Biochemist: A cysteine sits in a loop of this bacterial TusA-related sulfurtransferase, just ahead of a proline. How does our minibinder meet it?

The target: MAVKFEQTGDGAYSLDVRGYSCPHPQMYTKKALEKMAAGDVLTLQFDNPSSGESILAMCESSGNELIDRADGSDGSTWKIQKA

The starting binder: SMKEELFKKIVRFRFRQGLLTRRDLNSYFLVLESYKSGIVSREMFNFILGLAYHPAQKYIRENMQ

Predicted structure:
């Protein structure tokens, strides 16, 4: 499965990393955020159970803000605002 | 290098404690090999190493005191 990083609107992006194992979701999320401007929002989809805590730690250390979180049995959809 | 050995130790520790799946373990070692071959930058490797370190320390604080 190829990584899909797409602009979905003005200042809005999506990244689907379902099917990837730790630490690839974190790597791809970092790369996506580096391409975005301050204030832009990334909608991130992942299903690796080990990745959530590390993605949270990334947000805390980088200043990017987790502004929405939906966790389910089939995976997670989070929204991260670029600092 | 010292950081490569630390990376292996942290990843193996997390796996032994049940914090990583076998697929996670394999993916971490793929990242290490990609770093050694130049495909993954030093900046990215250091980023991943730092993120791996935090969950290992949290586990120790919560389960081994």
């Amino acid at each position: 499965m190829a990584v899909k990083f797409e602009q979905t609107g003005d200042g809005a992006y999506s990244l689907d990393v379902r099917g990837y194992s730790c630490p690839h979701p974190q790597m791809y999320t970092k790369k996506a955020l580096e391409k975005m401007a301050a204030g832009d929002v990334l909608t991130l989809q992942f299903d690796n159970p080990s990745s959530g805590e590390s993605i949270l730690a990334m947000c805390e250390s980088s200043g990017n803000e987790l502004i929405d979180r939906a966790d389910g049995s089939d995976g997670s959809t989070w929204k991260i605002q670029k600092a | 290098s010292m950081k490569e050995e630390l990376f292996k130790k942290i990843v193996r520790f997390r796996f032994r404690q049940g914090l990583l799946t076998r697929r996670d373990l394999n993916s971490y070692f793929l990242v290490l090999e990609s770093y050694k071959s130049g495909i993954v930058s030093r900046e990215m490797f250091n980023f991943i190493l730092g993120l791996a370190y935090h969950p290992a320390q949290k586990y120790i604080r919560e389960n081994m005191q």

Structural biologist: The binder's second helix covers that loop at Cys22 and Pro23, while its third lies across the neighboring target helices. All structures and outcomes here are model predictions, so experiments might show something different.

Biochemist: What does the replacement S34D do?

Structural biologist: It is expected to help, and this mutant becomes the parent. Neither serine nor aspartate at this spot in the binder's second helix keeps a steady hold on the target, so the contacts don't explain the gain.

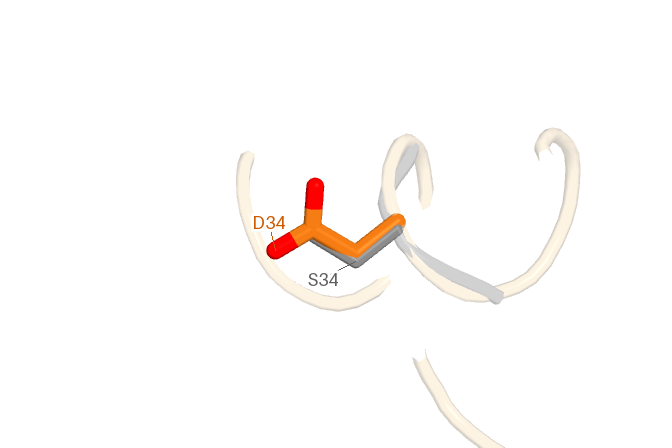
S34D, with no target residue near enough to draw; close-ups show old side chains in gray, new ones in orange and target residues in blue. Throughout, dashed lines are the polar contacts of just the one model drawn; some don't hold up in repeat predictions, and the text doesn't count them.

Biochemist: And V31P, in the same helix?

Structural biologist: Predicted binding is greatly reduced. Val31 rests against the target's Pro23 and Met27, whereas the mutant cannot be placed reliably. Proline lacks the backbone NH that a helix needs, so it probably distorts this part of the binder.

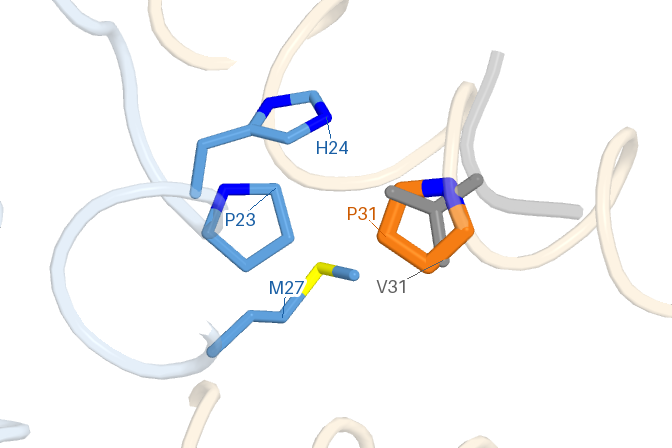
V31P laid onto the parent's pose, with target Pro23, His24 and Met27.

Biochemist: How about M44V, in the third helix?

Structural biologist: It ranks far worse. Met44 stretches across the target's Met27, Lys30 and Lys31. Valine reaches only Met27, which also loses touch with the binder's Val31. Lysines have long hydrocarbon stems, and a short, branched side chain seems unable to cover them.

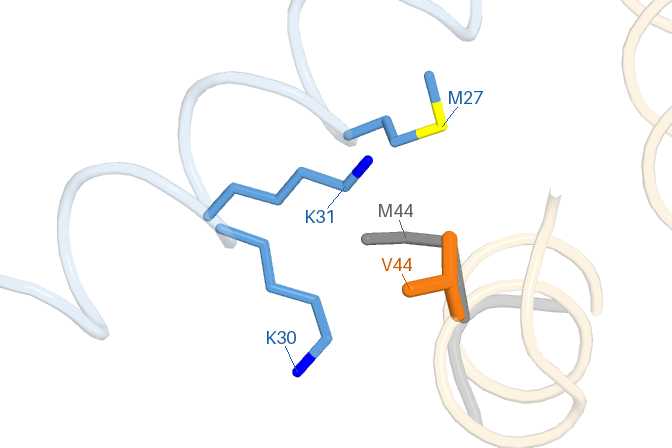
M44V with target Met27, Lys30 and Lys31.

Biochemist: What happens with L19H, in the binder's loop?

Structural biologist: That is expected to hurt. Leu19 only grazes the target's Ser50 in this parent, while His19 makes a backbone hydrogen bond to it. The contacts offer no reason for the drop.

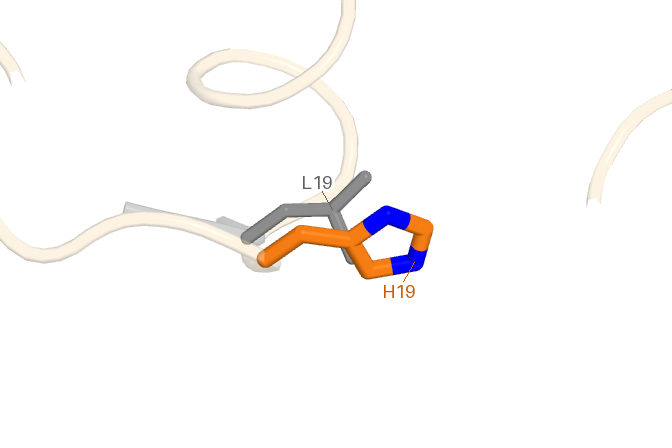
L19H, with no target residue close enough to draw.

Biochemist: Suppose we combine L19F, R23E and Y28E.

Structural biologist: The mutant ranks far worse, with no dependable binding arrangement. Leu19 and Arg23 merely brush the target's Ser50 and Ser21, but Tyr28 lies against its Cys22 and Pro23. Swapping that ring for a charge is a plausible cause, though no replacement is isolated.

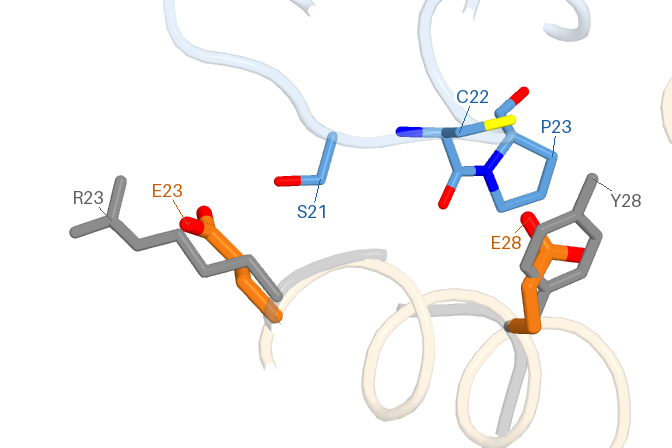
Y28E and R23E laid onto the parent's pose, with target Ser21, Cys22 and Pro23.

Biochemist: What about D24V with F47Y and K58R?

Structural biologist: Together they are predicted to destabilize the complex. The binder's Asp24 hydrogen-bonds to the target's Cys22 backbone, Asn48 and Ser50; valine just leans on Cys22. Tyr47 keeps the phenylalanine's contact with target Lys30 but trades Met58 for Gln26, and Arg58 loses the lysine's faint touch on target Glu53. The salt bridge from binder Glu43 to target Lys30 also goes, as do some nonpolar contacts, so the blame may be shared.

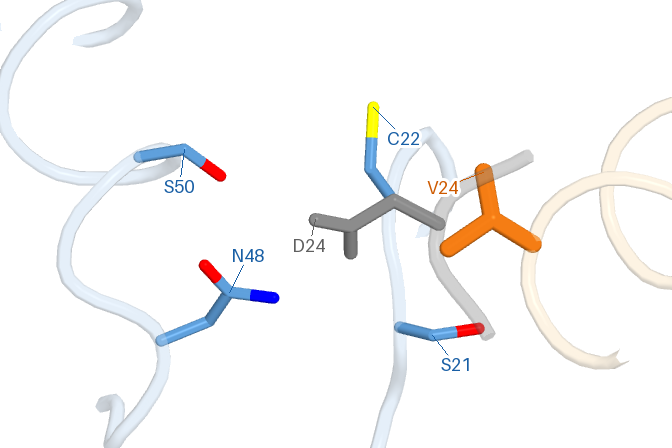
D24V with target Ser21, Cys22, Asn48 and Ser50.

Biochemist: And L20V, Y28F and V31A together?

Structural biologist: They are expected to hurt badly, and the mutant's position on the target is uncertain. The binder's loop residue Leu20 hardly meets target Ser50, whereas Tyr28 and Val31 both cover target Pro23. Removing a hydroxyl from one and shrinking the other may loosen that cover, but the effects can't be separated.

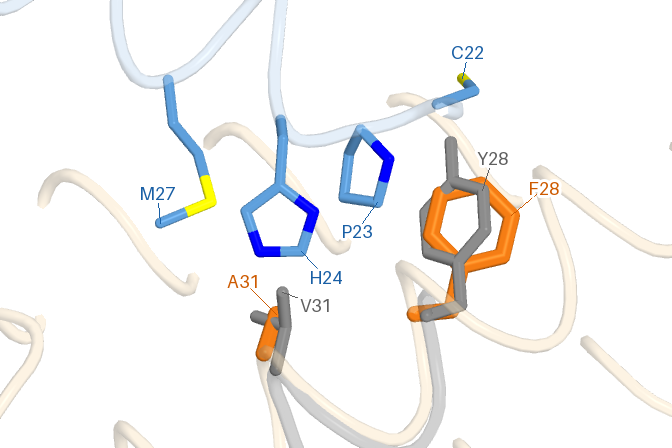
V31A and Y28F laid onto the parent's pose, with target Cys22, Pro23, His24 and Met27.

Biochemist: What does R23K do alone?

Structural biologist: Predicted binding is essentially unchanged, so the parent keeps arginine. Both side chains are long and positive, and both just skim the target's Ser21.

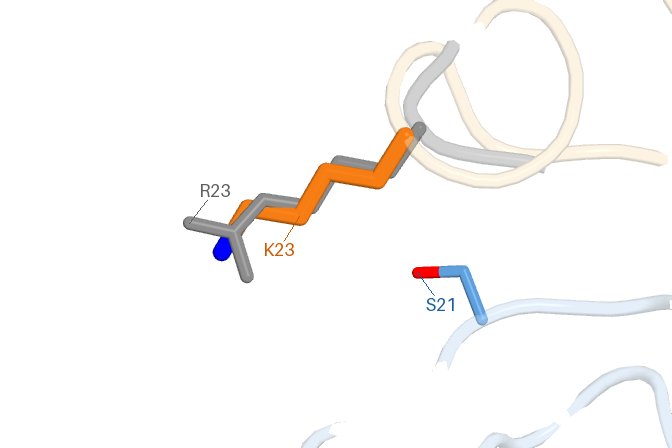
R23K with target Ser21.

Biochemist: How do V31F, L51Q and P55K fare together?

Structural biologist: Predicted binding is improved, and all three pass into the new parent. Phe31 covers the target's Pro23 and Met27 as valine does, with a larger side chain. Gln51 only brushes target Gln26, Ser54, Ala57 and Met58, a looser fit than leucine's. Pro55 scarcely reaches target Glu53, whereas Lys55 lies against target Ser54 and hydrogen-bonds to it. Elsewhere, binder Ile48 shifts from target Met27 to Gln26, and binder Glu43 leaves both its salt bridge and an unfavorable neighbor, target Glu34. Removing a proline may also steady the third helix, but no single replacement can take the credit.

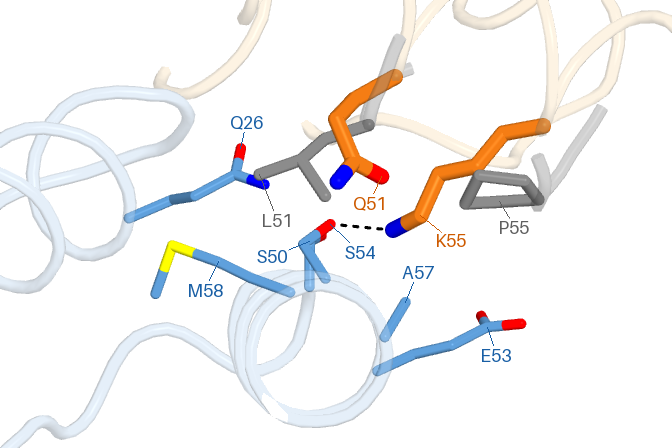
L51Q and P55K with target Gln26, Glu53, Ser54, Ala57 and Met58.

Biochemist: What about I48E, in that third helix?

Structural biologist: It is predicted to destabilize the complex severely. Ile48 fits against the target's Pro23 and Gln26. Glutamate keeps only Pro23, and binder Phe47 loses Gln26 too. Burying a carboxylate beside a proline ring probably costs hydration with little in return.

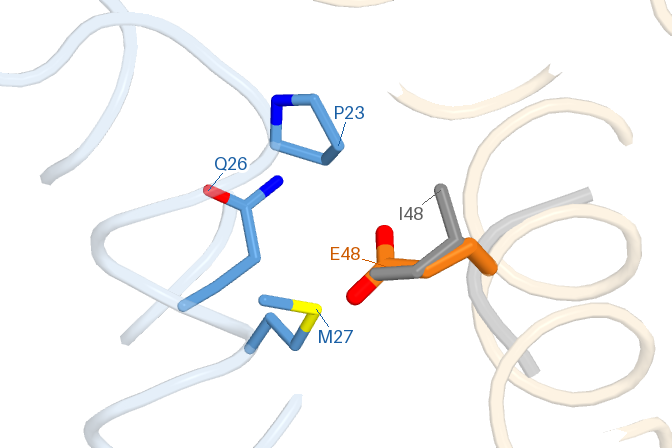
I48E with target Pro23, Gln26 and Met27.

Biochemist: And F31D?

Structural biologist: This mutant ranks far worse and finds no convincing placement. The target's Pro23 and Met27 give phenylalanine a nonpolar surface, which likely has little to offer a short, charged aspartate.

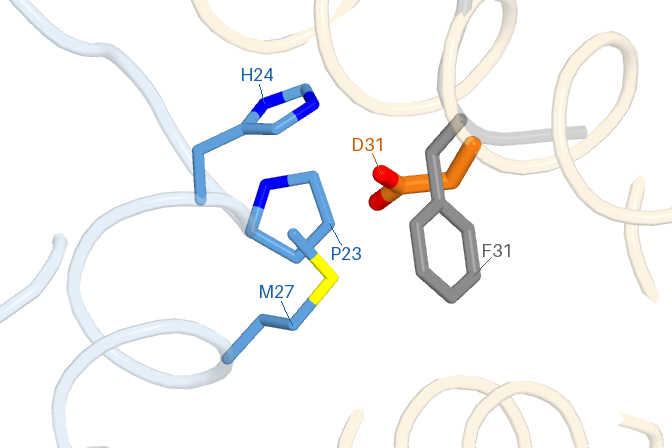
F31D laid onto the parent's pose, with target Pro23, His24 and Met27.

Biochemist: What does R23K do in this parent?

Structural biologist: It ranks about the same again and isn't kept. Either residue makes only glancing contact with the target's Ser21.

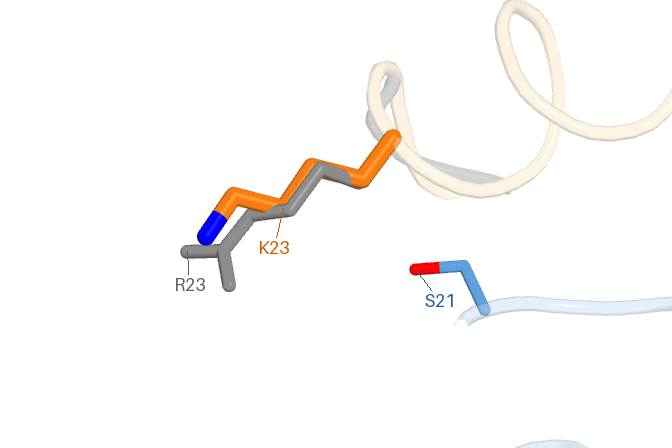
R23K in the updated parent, with target Ser21.

Biochemist: How about D24Q?

Structural biologist: Predicted binding is reduced. Glutamine keeps the hydrogen bond to the target's Ser50 but loses Cys22 and Asn48, and binder Phe47 slips off target Gln26. New hydrogen bonds from binder Arg23 to target Gly19 and Ser21, and from binder Gln51 to the target's Ser54 backbone, apparently don't compensate. The shorter, charged aspartate seems to fit this polar niche better.

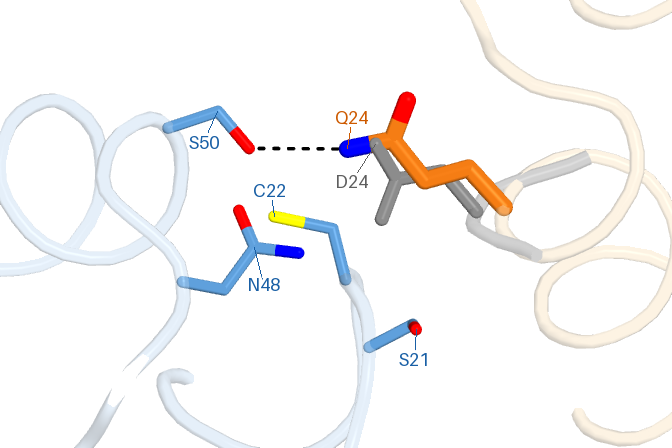
D24Q with target Ser21, Cys22, Asn48 and Ser50.

Biochemist: What happens with I48H?

Structural biologist: It is expected to hurt a great deal. Histidine retains isoleucine's contacts with the target's Pro23 and Gln26 and even hydrogen-bonds to Gln26, while binder Phe47 gains target Ser54 and Ala57. However, binder Asp24 loses target Cys22, and binder Met44 loses target Lys31. The polar ring may nudge the whole binder out of register.

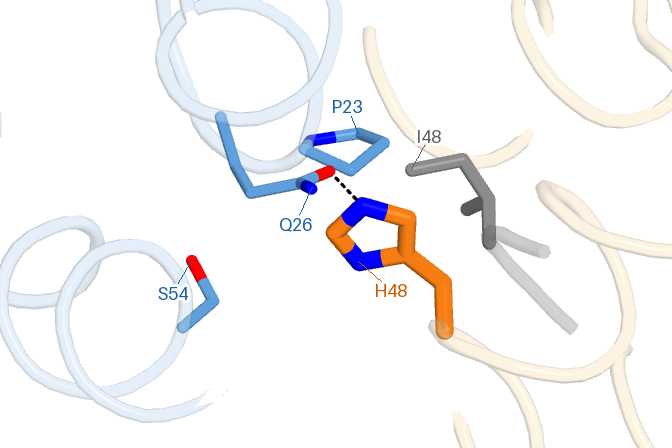
I48H with target Pro23, Gln26 and Ser54.

Biochemist: And K55L?

Structural biologist: Leucine is predicted to stabilize the complex, and this mutant becomes the parent. It gives up lysine's hydrogen bond to the target's Ser54 but settles against both Ser54 and Glu53. Binder Ile48 regains target Met27, and binder Gln51 closes on target Gln26. A snug fit seems to matter more here than that hydrogen bond.

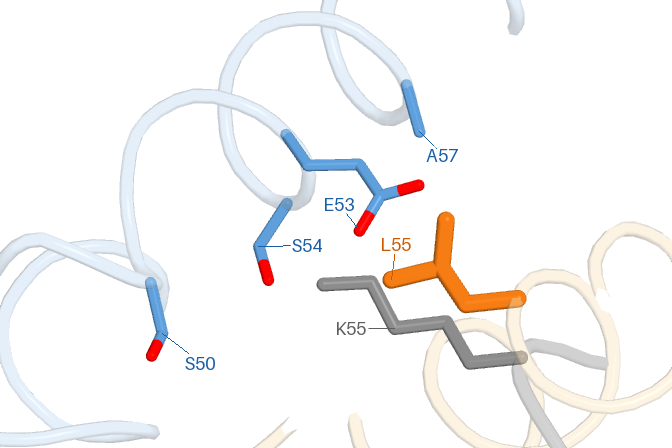
K55L with target Ser50, Glu53, Ser54 and Ala57.

Biochemist: What does L19M do?

Structural biologist: It makes no real difference to predicted binding, so leucine stays. In this parent, either residue hydrogen-bonds to the target's Ser50 through the backbone, which needs no particular side chain.

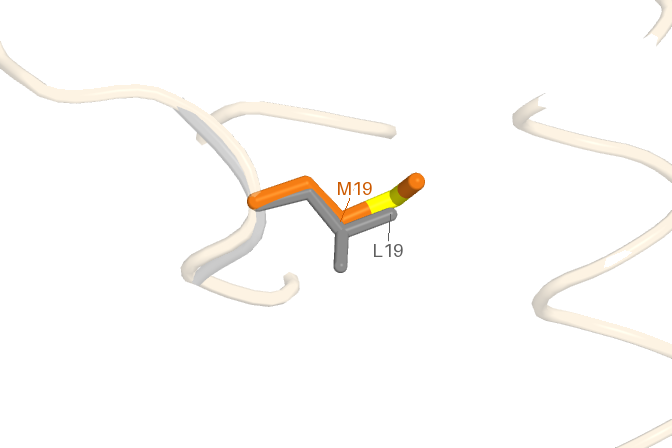
L19M, with no target residue close enough to draw.

Biochemist: How about D24Y?

Structural biologist: It ranks far worse. Tyrosine lies against the target's Ser21 and Asn48 and keeps a hydrogen bond to Asn48, but loses Cys22 and Ser50. Binder Arg23 and Gln51 gain hydrogen bonds, yet the third helix loses close contacts with target Gln26 and Met27. The ring is probably too bulky for aspartate's niche.

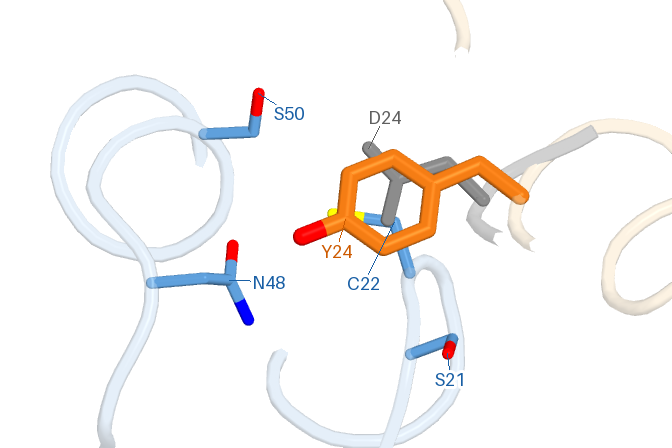
D24Y with target Ser21, Cys22, Asn48 and Ser50.

Biochemist: Which design comes out best overall?

Structural biologist: The parent carrying V31F, S34D, L51Q and P55L. It ranks far better than the start, and its interface is confidently predicted.

Its sequence: SMKEELFKKIVRFRFRQGLLTRRDLNSYFLFLEDYKSGIVSREMFNFILGQAYHLAQKYIRENMQ

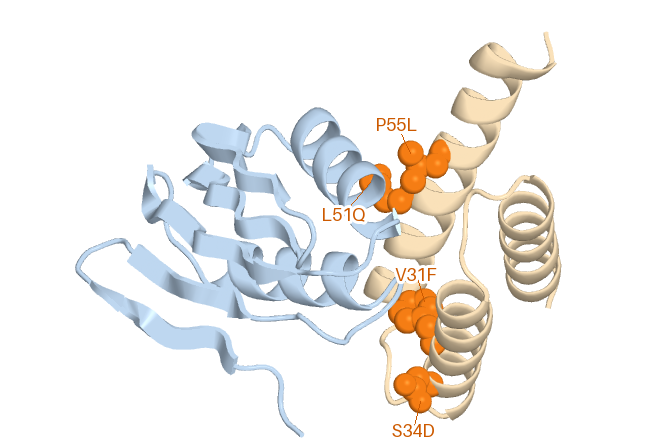
The final complex, with the target pale blue, the binder pale orange and side chains that differ from the start as orange spheres.

Biochemist: So what does this target want from a binder?

Structural biologist: The predictions favor a polar anchor beside a nonpolar patch. The anchor is the binder's small, charged Asp24, bonding to the target's Cys22 backbone, Asn48 and Ser50. Binder Ser27, never varied, adds hydrogen bonds to target Ser21, Cys22 and His24.

Around the target's Pro23 and Met27, they favor the binder's aromatic Tyr28, hydrophobic Phe31 and aliphatic Ile48. Binder position 44 prefers methionine's reach toward target Lys30 and Lys31, with Phe47 alongside covering target Gln26 and Met58. At binder position 55, leucine beats lysine against target Glu53 and Ser54. The merits of binder Tyr28, Phe31, Phe47 and Gln51 are less certain, since their advantages appear only in combined mutants or against a charged substitute.

The predictions argue against proline or aspartate at binder position 31, charged or polar groups at 48, a short side chain at 44 and larger ones at 24. Above all, they disfavor buying a new hydrogen bond at the cost of the fit around the target's Cys22 and Pro23.